The target is the molybdate transport system regulatory protein of Bullifex porci, possibly a single domain of it.

Target sequence: MRLSVKLTIENEKAFFGPGTYTLLKYVEEKGSLLTAAESMGLSYSKARKMIKNYKEQTGHDAIISQAGGIGGGSARITEHAKIFMNKYDILLDRTQELIQKNFKELYEEV

Starting nanobody, numbered sequentially like the target: EVQLVESGGGVVQPGGSLRLSCVASRIGYRLLVMAWYRQTPGNQRDWLATIRDNGRTNYADSVKGRFTVSRDNAKNTVYLQMNSLRPEDTALYYCRDVLFDYWGQGTLVTVSS

This is the structural model for those sequences.
């Protein structure tokens, strides 16, 4: 028996979870929303919707992008997104430790 | 779909050491938030340790001081260094992608005289 937990942040709707977190990590590494989406097996259209949804739900851009030119388009993550991702990291750390301890106490008694 | 592959398990005497490795089956899949678990027959999978892409780690109290999780970003590999092994450490050891809940098939560690 194991415990599976997935953390998703919502306002009116979900806008930040494993998918969006990972997409932004790839944008930071690759410098391109298209390349980031491809690295995750996502369509570019889906990736754009995720970025748009982040802005709709937070009021802040997740990325700064520039349309194609020499070498194609480029993108960087915003300071707002960097801070949000760092807080998500801390949230994961704090909750995973607590959740695993409680699961063990409640379900591993023989 | 991504599959994780553990390796480095085997038979070792009490007090010995082993280092386990975890890689993703898909080239270029980045190991962002990874954890190690172990399981004995008939029991739940026990969380052991978690490591992030920035190197931050957390450990279960049961393994602090004996086990160390680490990563090599150049090799896109996560490790579990197990020292001072005891017979009760005998288990199937799994790595897990915490964000997407992907698991490996496990690698068997047997600690016996």
């Amino acid at each position: 028996m194991r415990l599976s937990v997935k953390l998703t942040i919502e306002n009116e709707k979900a806008f930040f979870g494993p998918g969006t977190y990972t997409l932004l990590k790839y944008v930071e590494e690759k410098g391109s929303l298209l390349t980031a989406a491809e690295s995750m097996g996502l369509s570019y259209s889906k990736a754009r919707k995720m970025i748009k949804n982040y802005k709709e739900q937070t009021g802040h851009d997740a990325i700064i992008s520039q349309a194609g030119g020499i070498g194609g388009g480029s993108a960087r993550i915003t300071e707002h997104a960097k801070i949000f991702m760092n807080k998500y990291d801390i949230l994961l750390d704090r909750t995973q430790e607590l959740i695993q301890k409680n699961f063990k106490e409640l379900y591993e008694e023989v | 779909e991504v599959q994780l592959v553990e390796s480095g398990g085997g038979v070792v005497q009490p007090g010995g050491s082993l280092r386990l490795s975890c890689v993703a089956s898909r080239i270029g899949y980045r190991l962002l938030v990874m954890a190690w678990y172990r399981q004995t027959p008939g029991n739940q999978r026990d969380w052991l340790a978690t490591i992030r892409d920035n190197g931050r780690t957390n450990y279960a109290d049961s393994v602090k001081g004996r086990f160390t999780v680490s990563r090599d970003n150049a090799k896109n590999t996560v490790y579990l260094q197990m020292n001072s092994l005891r017979p009760e450490d005998t288990a199937l050891y799994y790595c897990r992608d915490v964000l997407f809940d992907y698991w490996g098939q496990g690698t068997l560690v047997t600690v016996s005289s």

All structures and binding outcomes described here are computed, and none has been measured.

The first variant makes two replacements in the binder, R30L in CDR1 and N58R in CDR2. R30 lies against target Y26, hydrogen-bonds to it through the backbone and forms a salt bridge with target E29, while N58 only grazes target D93 and E97. The predicted effect on binding is favorable, and the variant becomes the running best. L30 keeps the backbone bond and rests on Y26 and E29, and R58 forms salt bridges with D93 and E97. Either the nonpolar contact or the new charge pairing could explain the gain.

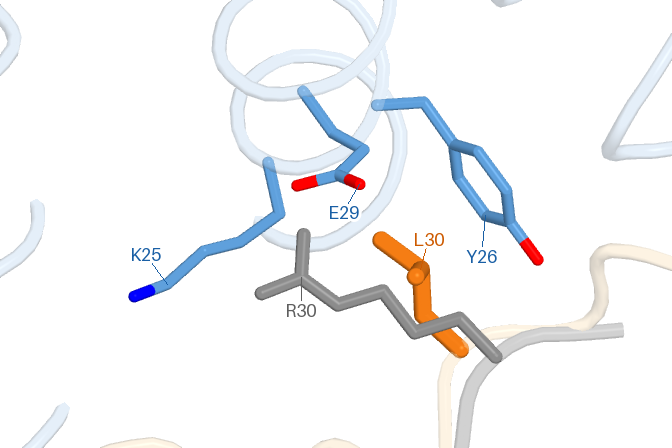
R30L beside target K25, Y26 and E29, with the old side chain gray, the new one orange and target residues blue. These views use one predicted model apiece and draw its polar contacts as dashes; the discussion ignores those that don't recur across predictions.

R26G removes a CDR1 side chain that hydrogen-bonds to the backbone of target S39. Introduced into the running best, it produces a predicted loss in binding and is dropped. The variant cannot be placed reliably on the target. Glycine gives up the side-chain contact and adds flexibility, which may loosen the loop.

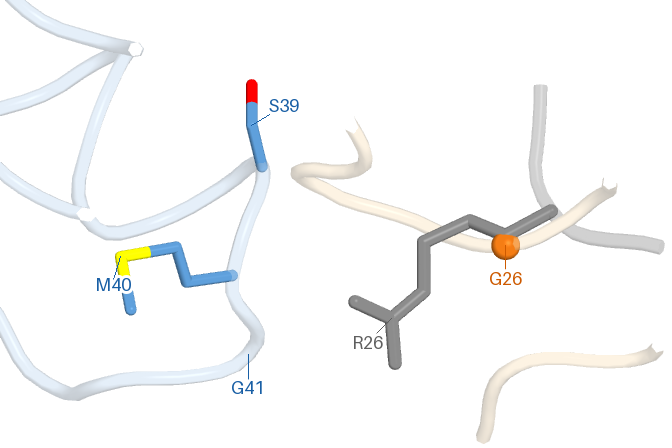
R26G, laid onto the earlier design's pose, near target S39, M40 and G41.

Y29D and R58S replace a CDR1 tyrosine that brushes target Y26 and the arginine paired with target D93 and E97. Placed in the running best, they shift predicted binding very unfavorably. No dependable complex emerges, so the cost of the lost salt bridges cannot be separated from that of the lost ring.

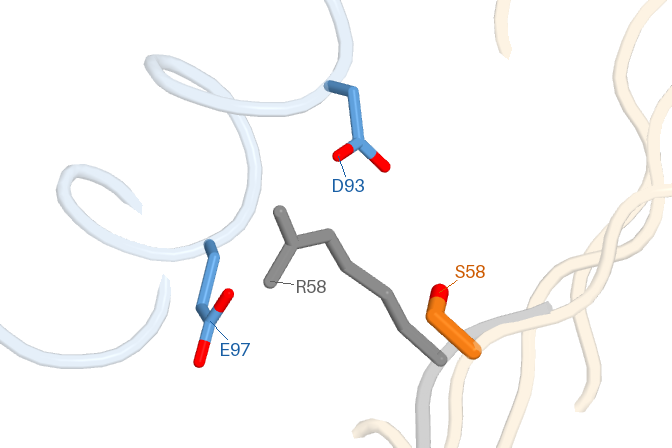
R58S with target D93 and E97.

Y29L and R58Q revisit the same binder residues, beside target Y26 and the D93/E97 pair respectively. Their predicted effect is strongly unfavorable, and the binding mode is again unresolved. Keeping position 29 hydrophobic and position 58 long and polar appears insufficient in this combination.

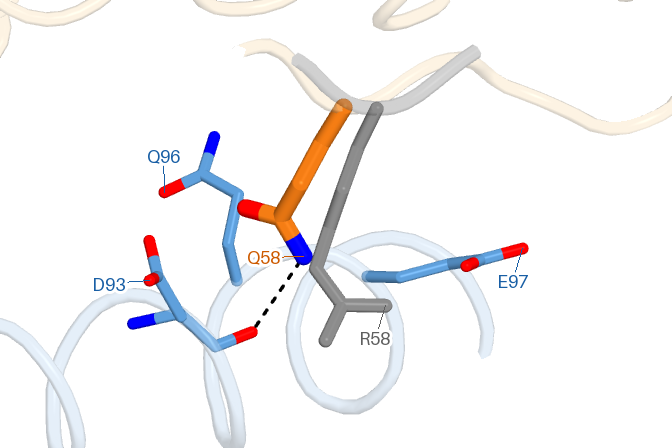
R58Q with target D93, Q96 and E97.

R26W and Y29F alter the CDR1 residues that bond to the backbone of target S39 and lightly touch target Y26. Together they produce a large predicted loss in binding, with no trustworthy placement. Although phenylalanine lacks only the tyrosine hydroxyl, that group might support the loop; the bulky tryptophan could also contribute.

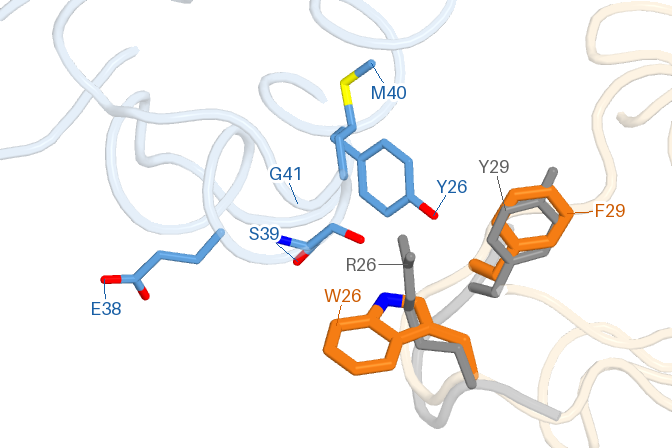
R26W and Y29F, laid onto the earlier design's pose, near target Y26, E38, S39, M40 and G41.

The next variant combines R26W, L30M and R52H. Binder R26 bonds to the backbone of target S39, L30 rests on target Y26 and E29, and R52 in CDR2 lies across target D89 and D93, forming a salt bridge with D89. The set shifts predicted binding favorably, and all three replacements are carried forward. W26 settles against target M40, M30 preserves the leucine's contacts, and H52 hydrogen-bonds to both aspartates. Binder D101 also gains a salt bridge with target R2. A compact histidine may suit the acidic pair, though no replacement is isolated here.

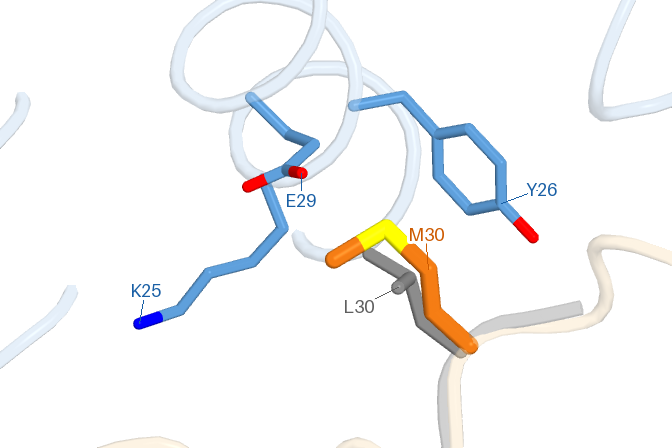
L30M with target K25, Y26 and E29.

D53N and L99V change a CDR2 aspartate salt-bridged to target K25 and a CDR3 leucine seated against target P18 and Y21. The computed effect on binding is strongly unfavorable, and the complex is poorly defined. Asparagine removes the charge that complements the lysine, and valine shortens the reach toward a nonpolar patch; either could be responsible.

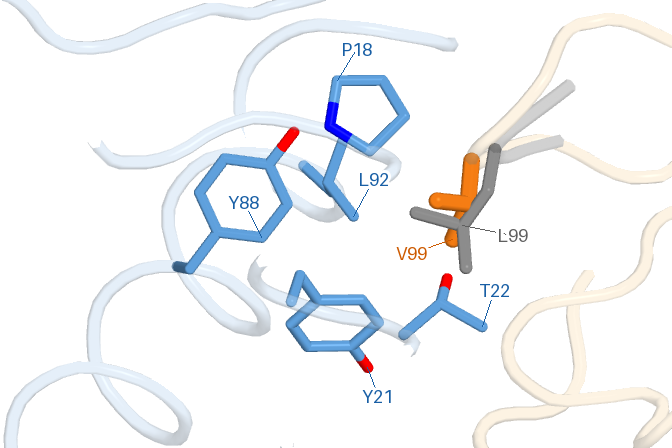
L99V with target P18, Y21, T22, Y88 and L92.

R58Y and L99T replace the arginine that touches target D93 and pairs with E97, and the leucine on target P18 and Y21. In the running best they produce a large predicted loss, leaving the binder's position uncertain. A small polar threonine is plausibly a poor partner for proline and tyrosine rings, but a salt bridge is removed at the same time.

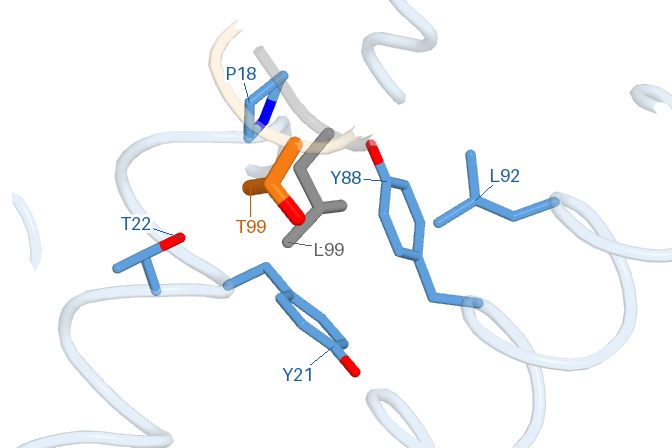
L99T with target P18, Y21, T22, Y88 and L92.

W26R restores the original CDR1 arginine in place of the tryptophan lying against target M40. It shifts predicted binding favorably and joins the running best. R26 now hydrogen-bonds to the M40 backbone, although binder D101 loses its salt bridge with target R2. This edge of the site seems to prefer a long hydrogen-bond donor to an aromatic ring, which suggests that the earlier triple replacement owed its gain to L30M, R52H or both.

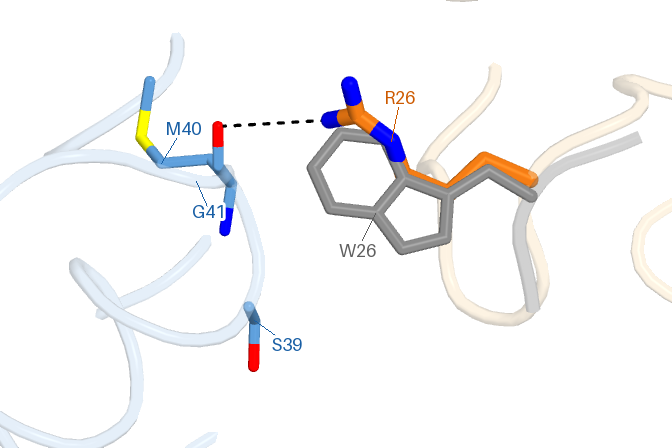
W26R with target S39, M40 and G41.

D53E lengthens the binder residue that pairs with target K25 and sits near the like-charged target D89, while F100N replaces a CDR3 ring covering target P18, G19 and T22. The predicted effect is unfavorable. E53 retains the salt bridge, but N100 only skims T22. Despite gains elsewhere, binder G28 and N54 lose hydrogen bonds to target Y26 and D89. Reduced nonpolar coverage is a likely cost, though the glutamate may share the blame.

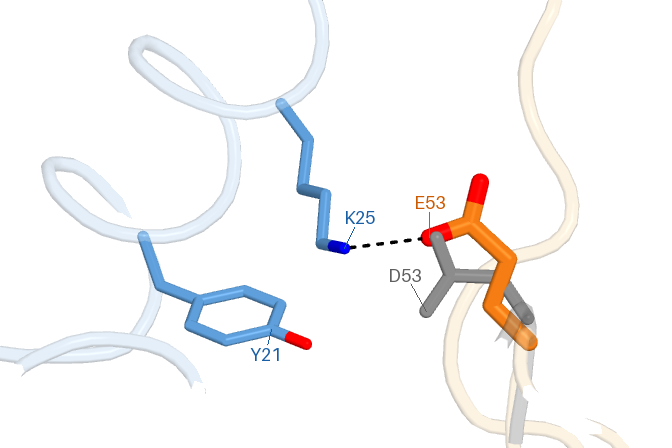
D53E with target Y21 and K25.

H52N and R58N replace the histidine bonded to target D89 and the arginine now salt-bridged to target D93. Introduced together, they produce a large loss in predicted binding, and no reliable arrangement is found. Weakening two contacts with the same acidic helix at once may leave CDR2 too little support.

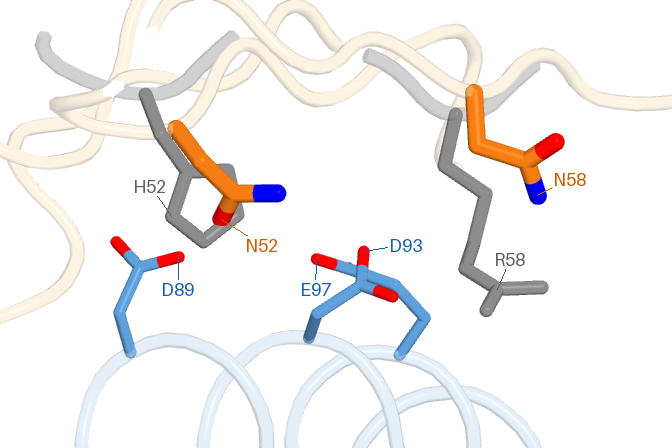
R58N and H52N, laid onto the earlier design's pose, with target D89, D93 and E97.

Y29A, D53V and R96E span all three binding loops. Binder Y29 grazes target Y26, D53 pairs with target K25, and R96 lightly contacts target Q96 and Q100. The set shifts predicted binding very unfavorably and leaves the docking uncertain. The lost salt bridge is one candidate cause, alongside a missing ring and a charge reversal.

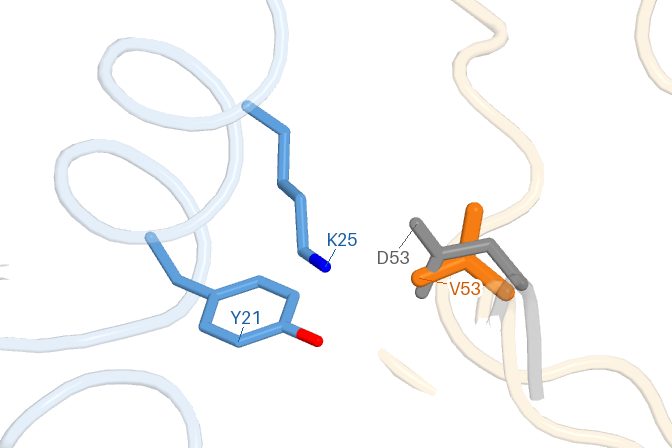
D53V, laid onto the earlier design's pose, with target Y21 and K25.

R26G and D53F remove the binder's hydrogen bond to the backbone of target M40 and its salt bridge with target K25. The predicted effect is strongly unfavorable. G26 makes no lasting contact, F53 lies against target E29 instead of K25, and binder N54 and R56 lose their bonds to target D89. Glycine was already unfavorable alone, and leaving the lysine unpaired probably adds to the cost.

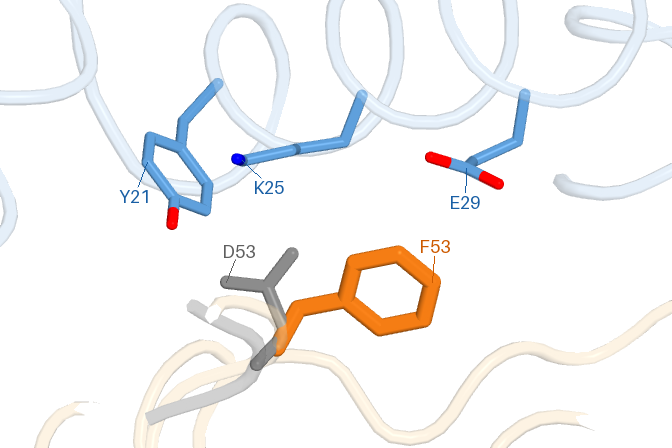
D53F with target Y21, K25 and E29.

R58S and Y59L change neighboring CDR2 residues: R58 pairs with target D93 and touches E97, whereas Y59 has no persistent target contact. They produce a predicted gain in binding, and both are carried forward. S58 barely reaches the two acids, and L59 stays off the target. Elsewhere, binder V33 meets target Y21, H52 adds a hydrogen bond to D93, and R56 gains contact with target I90 while losing its D89 salt bridge. The loop may settle differently, though the replaced residues' own contacts do not explain the gain. Arginine at 58 is evidently dispensable in this background.

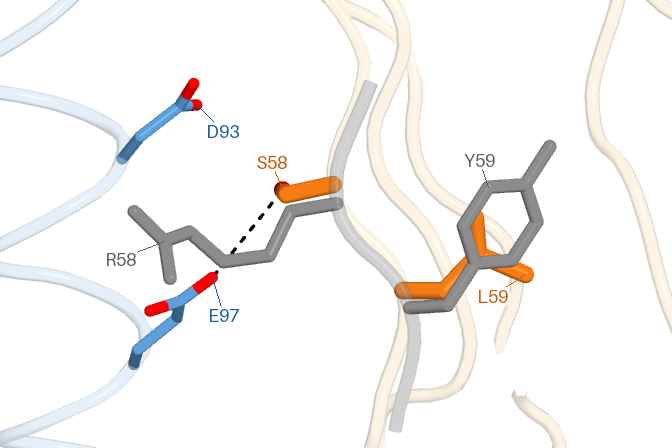
R58S and Y59L with target D93 and E97.

T50I and D53E replace a CDR2 threonine that skims target D93 and the aspartate that both lies against and pairs with target K25. They shift predicted binding unfavorably. I50 reaches target Q96, and E53 keeps the salt bridge but loses the close fit against the lysine. Side-chain length may therefore matter as well as charge, although isoleucine could also be at fault.

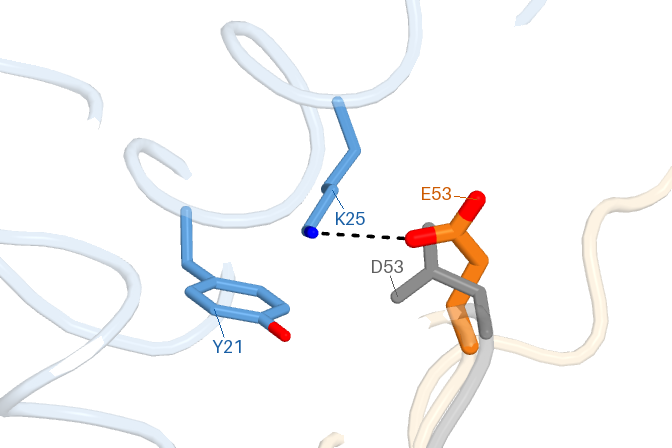
D53E with target Y21 and K25.

G28I and M30D alter two CDR1 residues whose backbones hydrogen-bond to target Y26; M30 also rests on Y26 and target E29. The computed effect on binding is strongly unfavorable. I28 loses its backbone bond and only brushes target S39 and M40, while D30 keeps its bond but brings a negative charge near E29. Binder Y29 gains contacts, but H52 and N54 lose hydrogen bonds to target D89. Both charge repulsion and a loop distorted by replacing glycine are plausible causes.

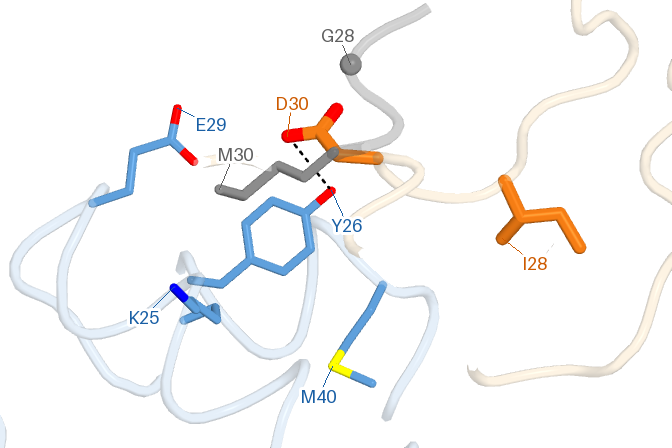
M30D and G28I with target K25, Y26, E29 and M40.

L32V and S58L replace a CDR1 leucine nestled among target Y21, T22 and K25, and the serine at the fringe of target D93 and E97. They produce a large predicted loss in binding. V32 no longer reaches T22, its binder neighbor V33 leaves Y21, and L58 lies against D93. Valine probably underfills its site, while leucine offers the aspartate no polar partner.

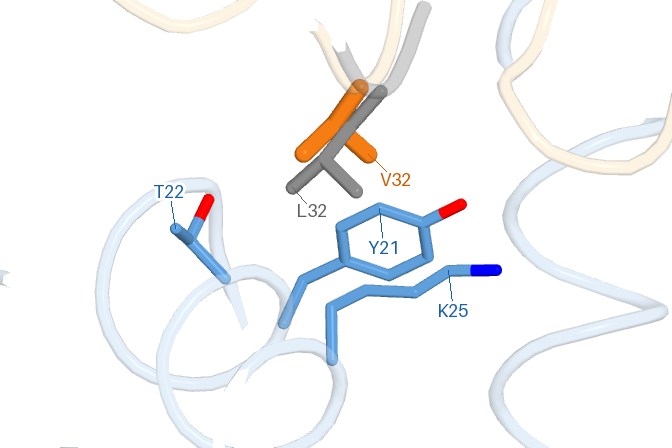
L32V with target Y21, T22 and K25.

M30V and D53E change the methionine on target Y26 and E29 and the aspartate paired with target K25. Placed in the running best, they shift predicted binding very unfavorably. V30 loses contact with E29, and E53 again keeps its salt bridge without the close fit. Binder N54 and R56 also lose contacts with target D89 and I90. A shorter side chain at 30 and a longer one at 53 may each disturb the loops.

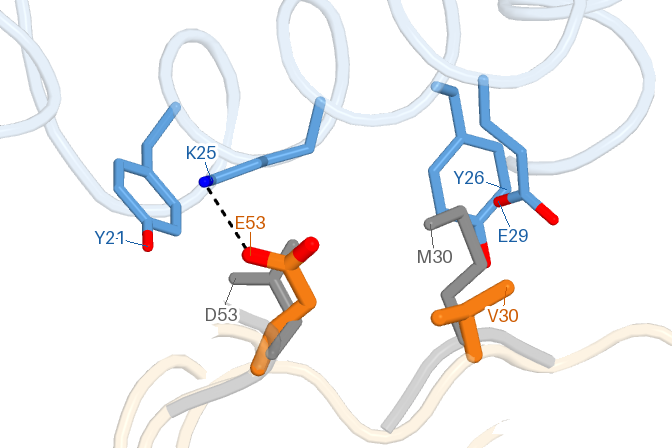
M30V and D53E with target Y21, K25, Y26 and E29.

The best design overall is the variant that introduced R58S and Y59L. It differs from the start by R30M, R52H, N58S and Y59L, has a confidently modelled interface, and is predicted to bind far better.

Final sequence: EVQLVESGGGVVQPGGSLRLSCVASRIGYMLLVMAWYRQTPGNQRDWLATIHDNGRTSLADSVKGRFTVSRDNAKNTVYLQMNSLRPEDTALYYCRDVLFDYWGQGTLVTVSS

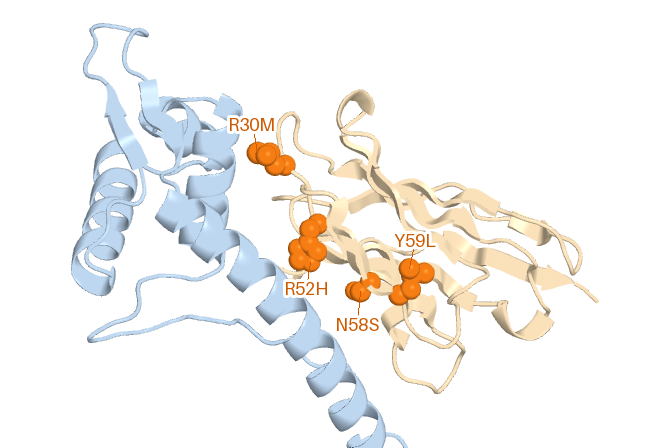
The whole final complex, with the target pale blue, the binder pale orange and side chains that differ from the start as orange spheres.

The predictions favor a binder that covers the target's P18 to E29 stretch with sizeable nonpolar side chains: methionine or leucine at 30, leucine at 32 and 99, and phenylalanine at 100. Binder G28 and M30 supply backbone hydrogen bonds to target Y26, and arginine is preferred at 26. Target K25 appears to want aspartate at binder position 53, since every variant replacing it fares worse, even with glutamate. The acidic target residues D89 and D93 suit the hydrogen-bond donors H52 and N54 and the positive R56, while position 58 can be a small serine alongside L59. Framework residues Q44, D46, W47 and W103 add contacts with target E108, K104, E97 and R2, respectively, but remain untested.

The predictions disfavor glycine at binder position 26, a negative charge facing target E29, and shorter or polar substitutes for the nonpolar contacts. They also argue for retaining binder G28 and Y29, although the tyrosine's slight contact does not explain why. Most of these preferences come from combined replacements and remain inferences; only position 26 is tested alone.